User: How can a nanobody grip a surface that mixes acidic side chains with exposed hydrophobic ones? The target is a DUF7674 domain-containing protein from a Lachnospiraceae bacterium.

Target: MEMEYNELINDARKRIPEFDAEYRRQREEDILDADSGVHVVFAYAFVPIAVKAAESDDKNLQKEVFGFIEDMAKEKDKAVSEVCDFTVMEGLRDEVSEDILKPLLGRESLLSLSAVSGYMNAGG

Starting nanobody: QVQLQESGGGLVEAGGSLRLSCLGSGLTLLLRKVGWFRQAPGKEREFVASINWITGRTNYADSVKGRFTISRDNAKNTVYLQMSSLKPEDTAVYYCAGRLLTGEGVWGQGTQVTVSS

Co-folded model of the target and the binder:
Amino acid sequence: MEMEYNELINDARKRIPEFDAEYRRQREEDILDADSGVHVVFAYAFVPIAVKAAESDDKNLQKEVFGFIEDMAKEKDKAVSEVCDFTVMEGLRDEVSEDILKPLLGRESLLSLSAVSGYMNAGG
Amino acid sequence: QVQLQESGGGLVEAGGSLRLSCLGSGLTLLLRKVGWFRQAPGKEREFVASINWITGRTNYADSVKGRFTISRDNAKNTVYLQMSSLKPEDTAVYYCAGRLLTGEGVWGQGTQVTVSS
């Protein structure tokens, strides 16, 4: 699967209806705008949906979200993998315990989880 | 590009209070976390407190729990550290630091806090 940085928002909107709904809501409420970059959109709209998926028993949402995360983690393009590592995985680690996250992650997203660290991480 | 600038340091008597400010400028929507670190002479820099820029979730070092409060005002692009019940061992240079969504870190230049006995 080949993902490109400039298509990530549109790809996620197509694959994950609940993310699409949240993205639209934040655009309508002027939280996000047309100039919001990929890291910002994923931090503000994608990560909350991923937290919800991780903390629920909604297997379809889990498959959509964590499948997308794994596809990002597989990408050789550093711009894509950095969204996965520094925005998505670091955001999830801050909000959801590793015991809950690990069973949902594939091989490449597990490597991403193990690699991320925050210089300001005091909890978790 | 994000820049951070501390202010509010000074001399205060033991038991007193002081509020530090950390003003962010530039592309501040890129901030994930903002925190305070401190370094006393001859000691390693240590974590004091942090706040998640997006969620408002806070974390504190054990040595300051119950005495320090971190907060943010996103409209003013500012993070505050309210310090109460100050002790001489709180004397240090206090640094504001940010973690960006890109994985980059940014640091302020520091502000001196001196607690006299």

Model: It has to cover nonpolar surface without leaving buried charges unpaired. Every structure and binding outcome here is computed, not measured. Numbering is sequential along each chain, and residues are the binder's unless assigned to the target. Each round is compared with the incumbent, the best design so far.

User: Give me a call on Lys33Tyr/Gly105Asp: keep, cut, or indifferent?

Model: Keep; predicted binding improves, making this the incumbent. In CDR1, position 33 trades its salt bridge to target Asp94 for a hydrogen bond and rests against target Asp94 and Met120. In CDR3, Asp105 reaches target Tyr119, where glycine had no steady contact. Added packing may explain the gain, but neither mutation is isolated.

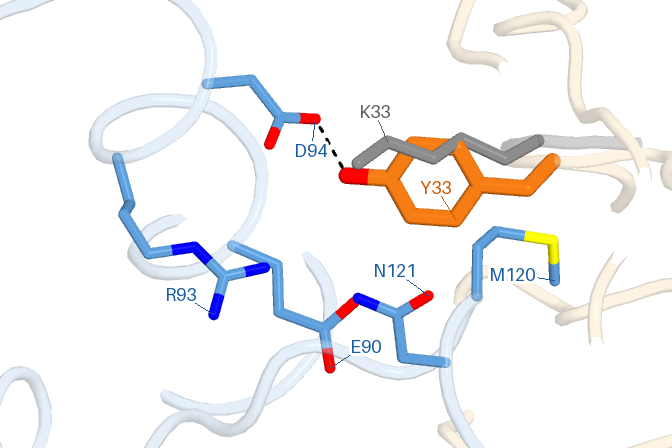
Lys33Tyr near target Asp94 and Met120, with the old side chain gray, the new orange and target residues blue. Here and below, any dashes link polar atoms that lie close in one sampled model; the text follows the consensus of the predictions, so the two can differ.

User: Assess whether Leu29Ile/Asn52Lys damages binding.

Model: It does; predicted binding suffers badly. Ile29 still touches target Val40 and Tyr44. In CDR2, Lys52 presses on target Asp94, which asparagine only grazed. Arg32 gains a salt bridge to that acid while Tyr33 loses hold of it, suggesting a disruptive rearrangement.

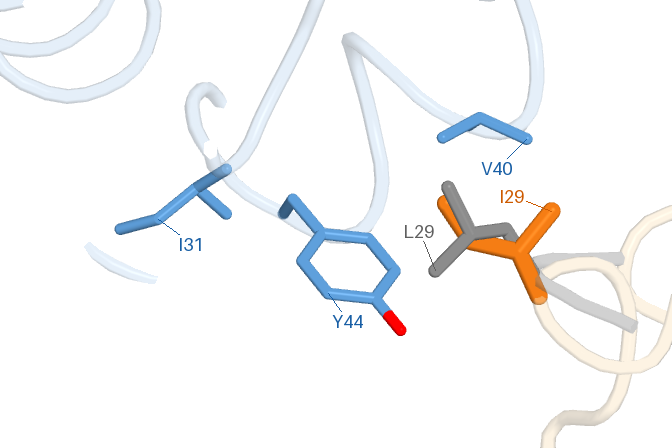
Leu29Ile beside target Val40 and Tyr44.

User: Is Ile54Ala/Gly103Arg stronger or weaker than the incumbent?

Model: Much weaker, by prediction, with no reliable placement on the target. Alanine may forfeit Ile54's packing against target Tyr44, and arginine may not fit where Gly103 skims target Phe86.

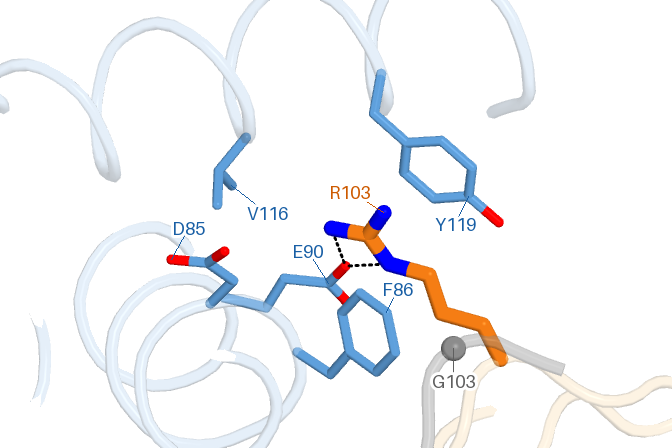
Gly103Arg near target Phe86, Glu90 and Tyr119.

User: Suppose Gly35Ser/Arg99Ile were introduced. What would happen?

Model: Binding is predicted to weaken. Isoleucine loses Arg99's salt bridge to target Glu90 and its contact with target Tyr119, plausibly leaving the acid less well compensated. Ser35 makes no steady contact, and framework Phe37 and Phe47 lose target Met120.

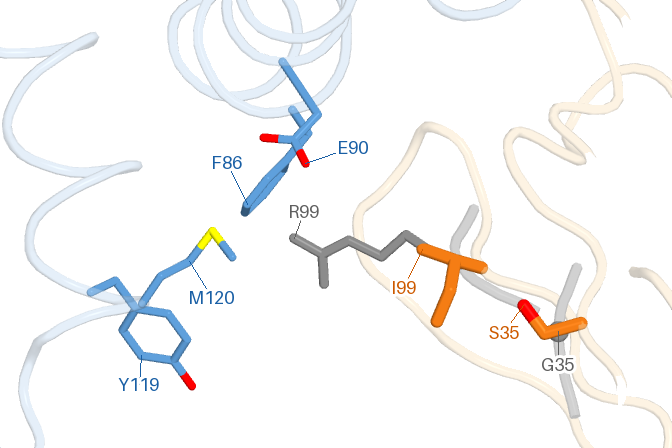
Gly35Ser/Arg99Ile near target Glu90, Tyr119 and Met120.

User: What's the binding outcome of Tyr33Lys/Asp105Tyr?

Model: A predicted improvement, and a new incumbent. Restored Lys33 regains its salt bridge to target Asp94 and hydrogen-bonds to the target's Asn121 and Tyr119 backbone. Tyr105 covers target Met120 as well as Tyr119, and Ser50 bonds to that methionine's backbone. Only Gly105Tyr now separates this design from the start, so it accounts for the net gain, perhaps because its broad ring steadies this target loop.

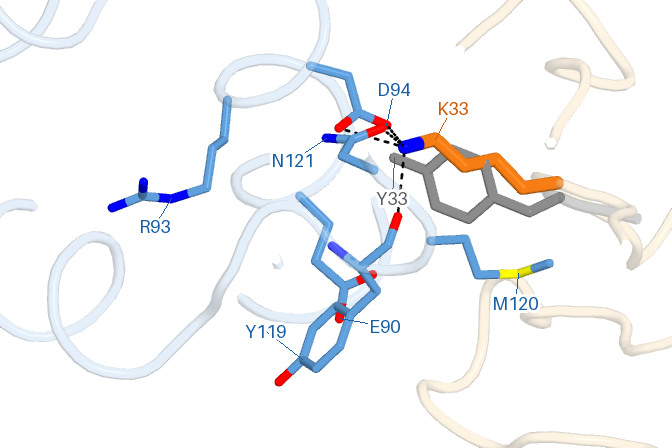
Tyr33Lys among target Asp94, Tyr119, Met120 and Asn121.

User: If Gly35Pro/Arg57Thr were made, would binding suffer?

Model: Yes, severely, in the prediction. In CDR2, Arg57's salt bridge to target Glu95 gives way to a hydrogen bond from uncharged threonine. Lys33 also loses the target's Tyr119–Asn121 loop, possibly because Pro35 distorts the neighboring backbone.

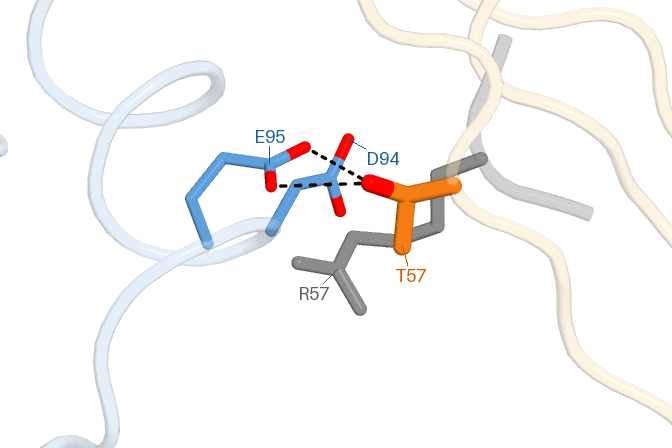
Arg57Thr beside target Asp94 and Glu95.

User: Keep, cut, or indifferent on Leu30Ile/Arg57Tyr?

Model: Cut; predicted binding worsens sharply. Tyr57 gives up the salt bridge to target Glu95 with nothing in return, Ile30 loses a faint contact with target Val40, and Lys33's hydrogen bonds to the target loop disappear. Lost charge pairing again seems a contributor.

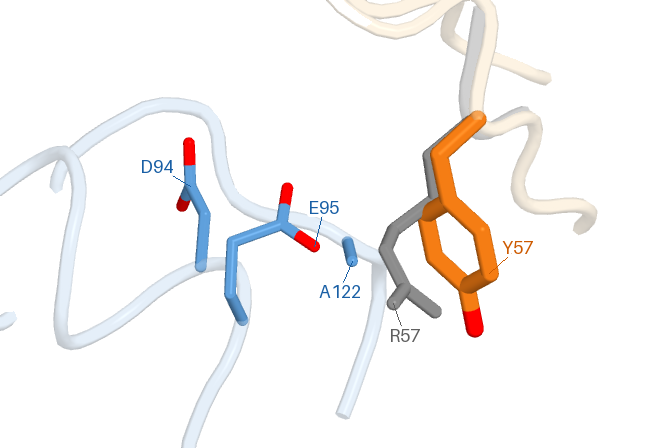
Arg57Tyr near target Asp94, Glu95 and Ala122.

User: Assess whether Val34Asp/Gly103Thr damages binding.

Model: It does; the predicted loss is large, and the complex cannot be modelled with confidence. Val34 and Gly103 only brush target Met120 and Phe86, respectively, so contacts explain little. Position 34 usually faces a nanobody's core, where a charge would be costly.

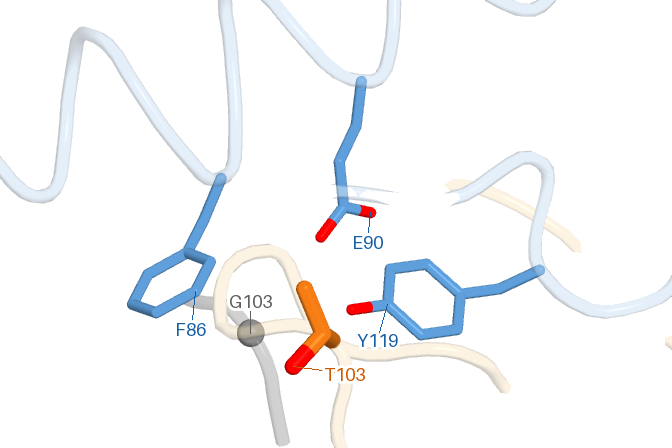
Gly103Thr, overlaid on the earlier design's pose, near target Phe86, Glu90 and Tyr119.

User: Is Leu29Ala/Arg57Tyr a stronger or weaker binder?

Model: Weaker, as modelled. Ala29 keeps target Val40 but no longer reaches target Tyr44, and Tyr57 again loses target Glu95. Both reduced packing and the missing salt bridge could matter.

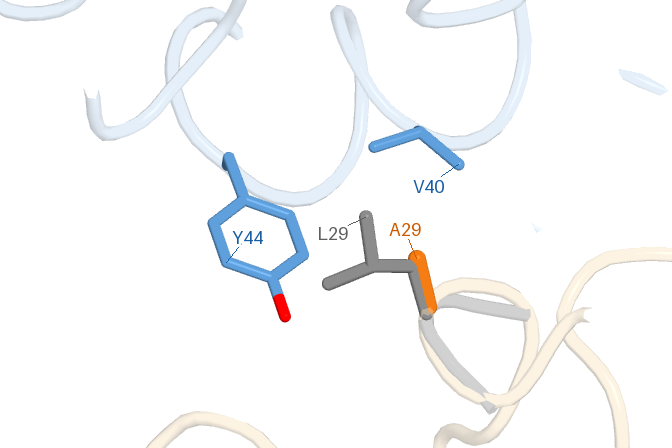
Leu29Ala beside target Val40 and Tyr44.

User: Suppose Val34Trp were introduced. What then?

Model: Binding is expected to weaken. Tryptophan, like valine, only grazes target Met120, so the contacts don't explain it. The bulky ring may strain the binder's own packing beneath CDR1.

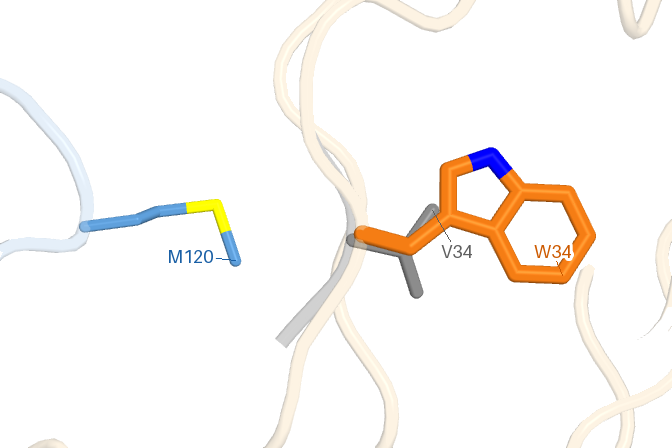
Val34Trp near target Met120.

User: What's the outcome of Ser50Pro/Asn52Tyr?

Model: A large predicted reduction. Proline, lacking a hydrogen-bond donor, loses Ser50's bond and packing with target Met120. Tyr52 settles against target Asp94, while Lys33 loses its salt bridge there. As with Lys52, a larger residue may crowd that acid's existing partner.

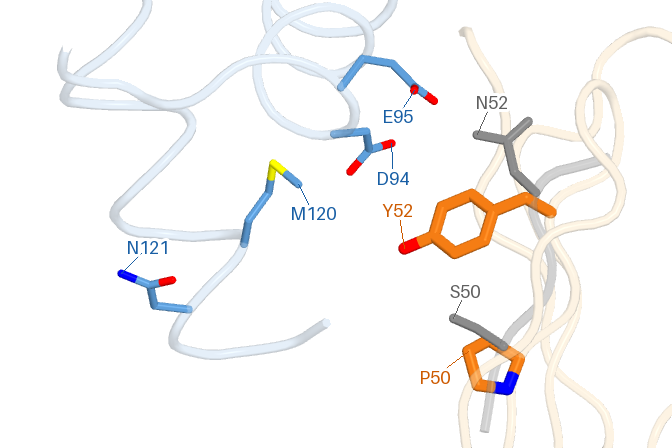
Ser50Pro/Asn52Tyr near target Asp94, Glu95 and Met120.

User: If Lys33Asn/Leu101Tyr were made, would binding suffer?

Model: Yes, predicted binding falls steeply, and no trustworthy arrangement emerges. In the incumbent, Leu101 nestles against target His39, Val40 and Ala43, its backbone hydrogen-bonded to target His39 and Thr87. Tyrosine may be too large there, while asparagine lacks Lys33's reach and charge.

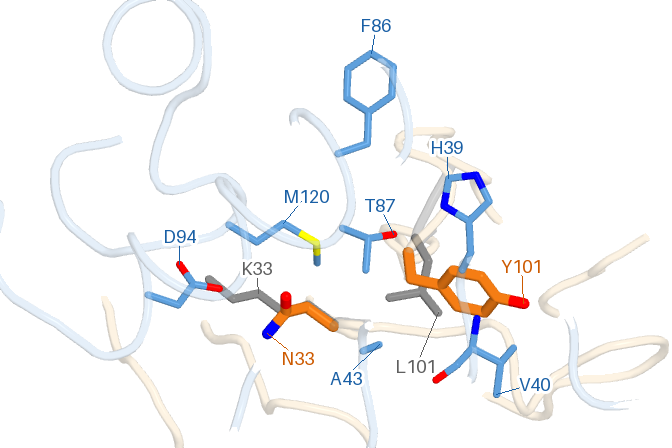
Lys33Asn/Leu101Tyr, overlaid on the earlier design's pose, near target His39, Val40, Ala43 and Asp94.

User: Your call on Leu29Arg: keep, cut, or indifferent?

Model: Keep; computed binding improves, and this becomes the incumbent. Arg29 preserves leucine's packing against target Val40 and Tyr44 and adds hydrogen bonds to the target's Tyr44 and Ile31 backbone. Its hydrocarbon stem apparently serves the nonpolar patch while its tip reaches polar groups at the edge.

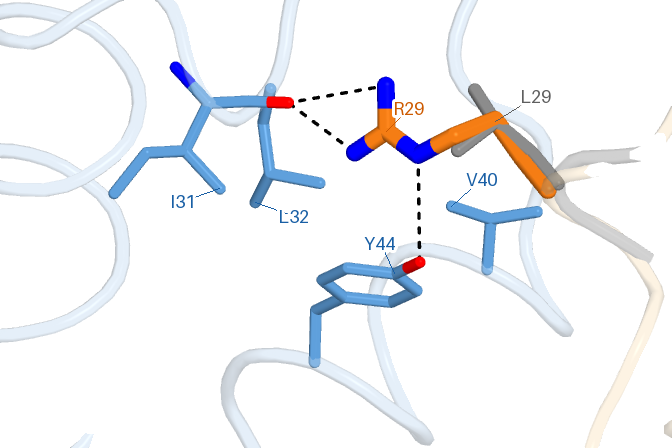
Leu29Arg among target Ile31, Val40 and Tyr44.

User: Assess whether Arg29Phe/Ala97Leu damages binding.

Model: It does; modelled binding suffers greatly. Phe29 retains the packing but cannot make arginine's hydrogen bonds. Leu97 meets target Tyr119, whereas alanine only skimmed target Met120. Lys33 loses its bond to target Tyr119 and Asn59 loses target Asn121, so the added bulk may displace that loop.

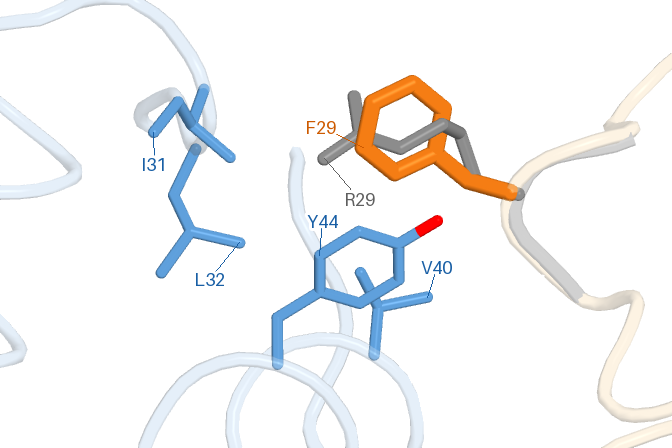
Arg29Phe among target Ile31, Val40 and Tyr44.

User: Is Val34Thr/Thr102His stronger or weaker than the incumbent?

Model: Far weaker, by prediction. His102 lies against target His39 as threonine did. Thr34 loses a marginal contact with target Met120, Phe37 loses that residue too, and Lys33's hydrogen bonds to the loop vanish. A polar group at position 34 might unsettle its neighbor, though either mutation could be responsible.

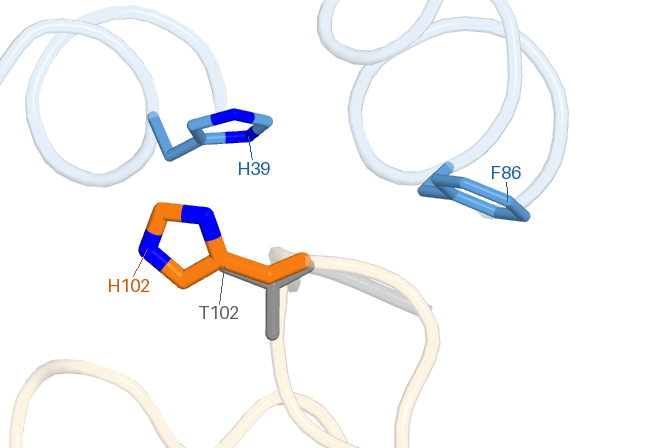
Thr102His beside target His39 and Phe86.

User: Suppose Gly35Tyr/Arg99Phe were introduced. What would happen?

Model: Binding is predicted to weaken greatly. Tyr35 gains packing against target Met120, but Phe99 touches target Glu90 without arginine's compensating charge, probably a poor exchange. Arg29 also loses target Tyr44.

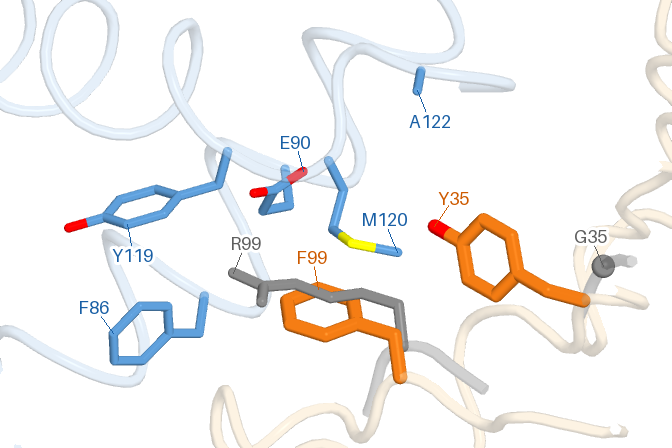
Gly35Tyr/Arg99Phe near target Glu90, Tyr119 and Met120.

User: Which design comes out best, and what does this target want?

Model: The best carries Leu29Arg/Gly105Tyr. It is predicted to bind far better than the start, with a confidently modelled interface.

Final nanobody: QVQLQESGGGLVEAGGSLRLSCLGSGLTRLLRKVGWFRQAPGKEREFVASINWITGRTNYADSVKGRFTISRDNAKNTVYLQMSSLKPEDTAVYYCAGRLLTGEYVWGQGTQVTVSS

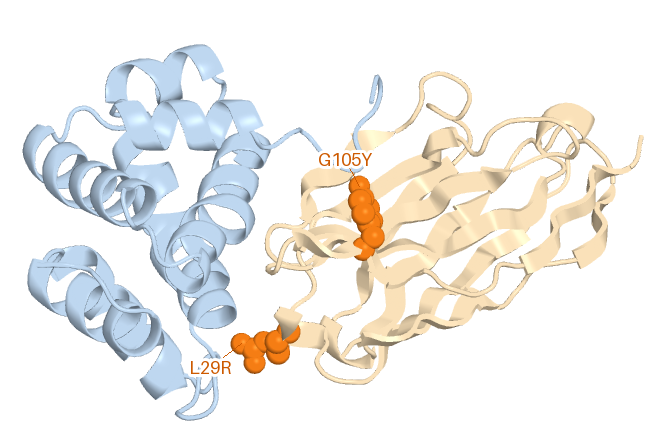
The final complex, target pale blue and binder pale orange, with the Leu29Arg/Gly105Tyr side chains as orange spheres.

The predictions favor long, positive side chains facing the target's Glu90, Asp94 and Glu95, supplied by Arg32, Lys33, Arg57 and Arg99. Around target Val40, Ala43 and Tyr44, they favor aliphatic Ile54 and Leu101, plus Arg29, which both packs and hydrogen-bonds. The target loop around Met120 suits aromatic Tyr105, Phe37 and Phe47, with hydrogen bonds from Lys33, Ser50 and Asn59.

They disfavor removing the charge at binder positions 57 or 99, replacing Val34, putting proline at 50, and enlarging Gly35, Asn52, Ala97, Leu101 or Gly103. Apart from Val34Trp, those warnings rest on paired mutations, so individual blame remains uncertain.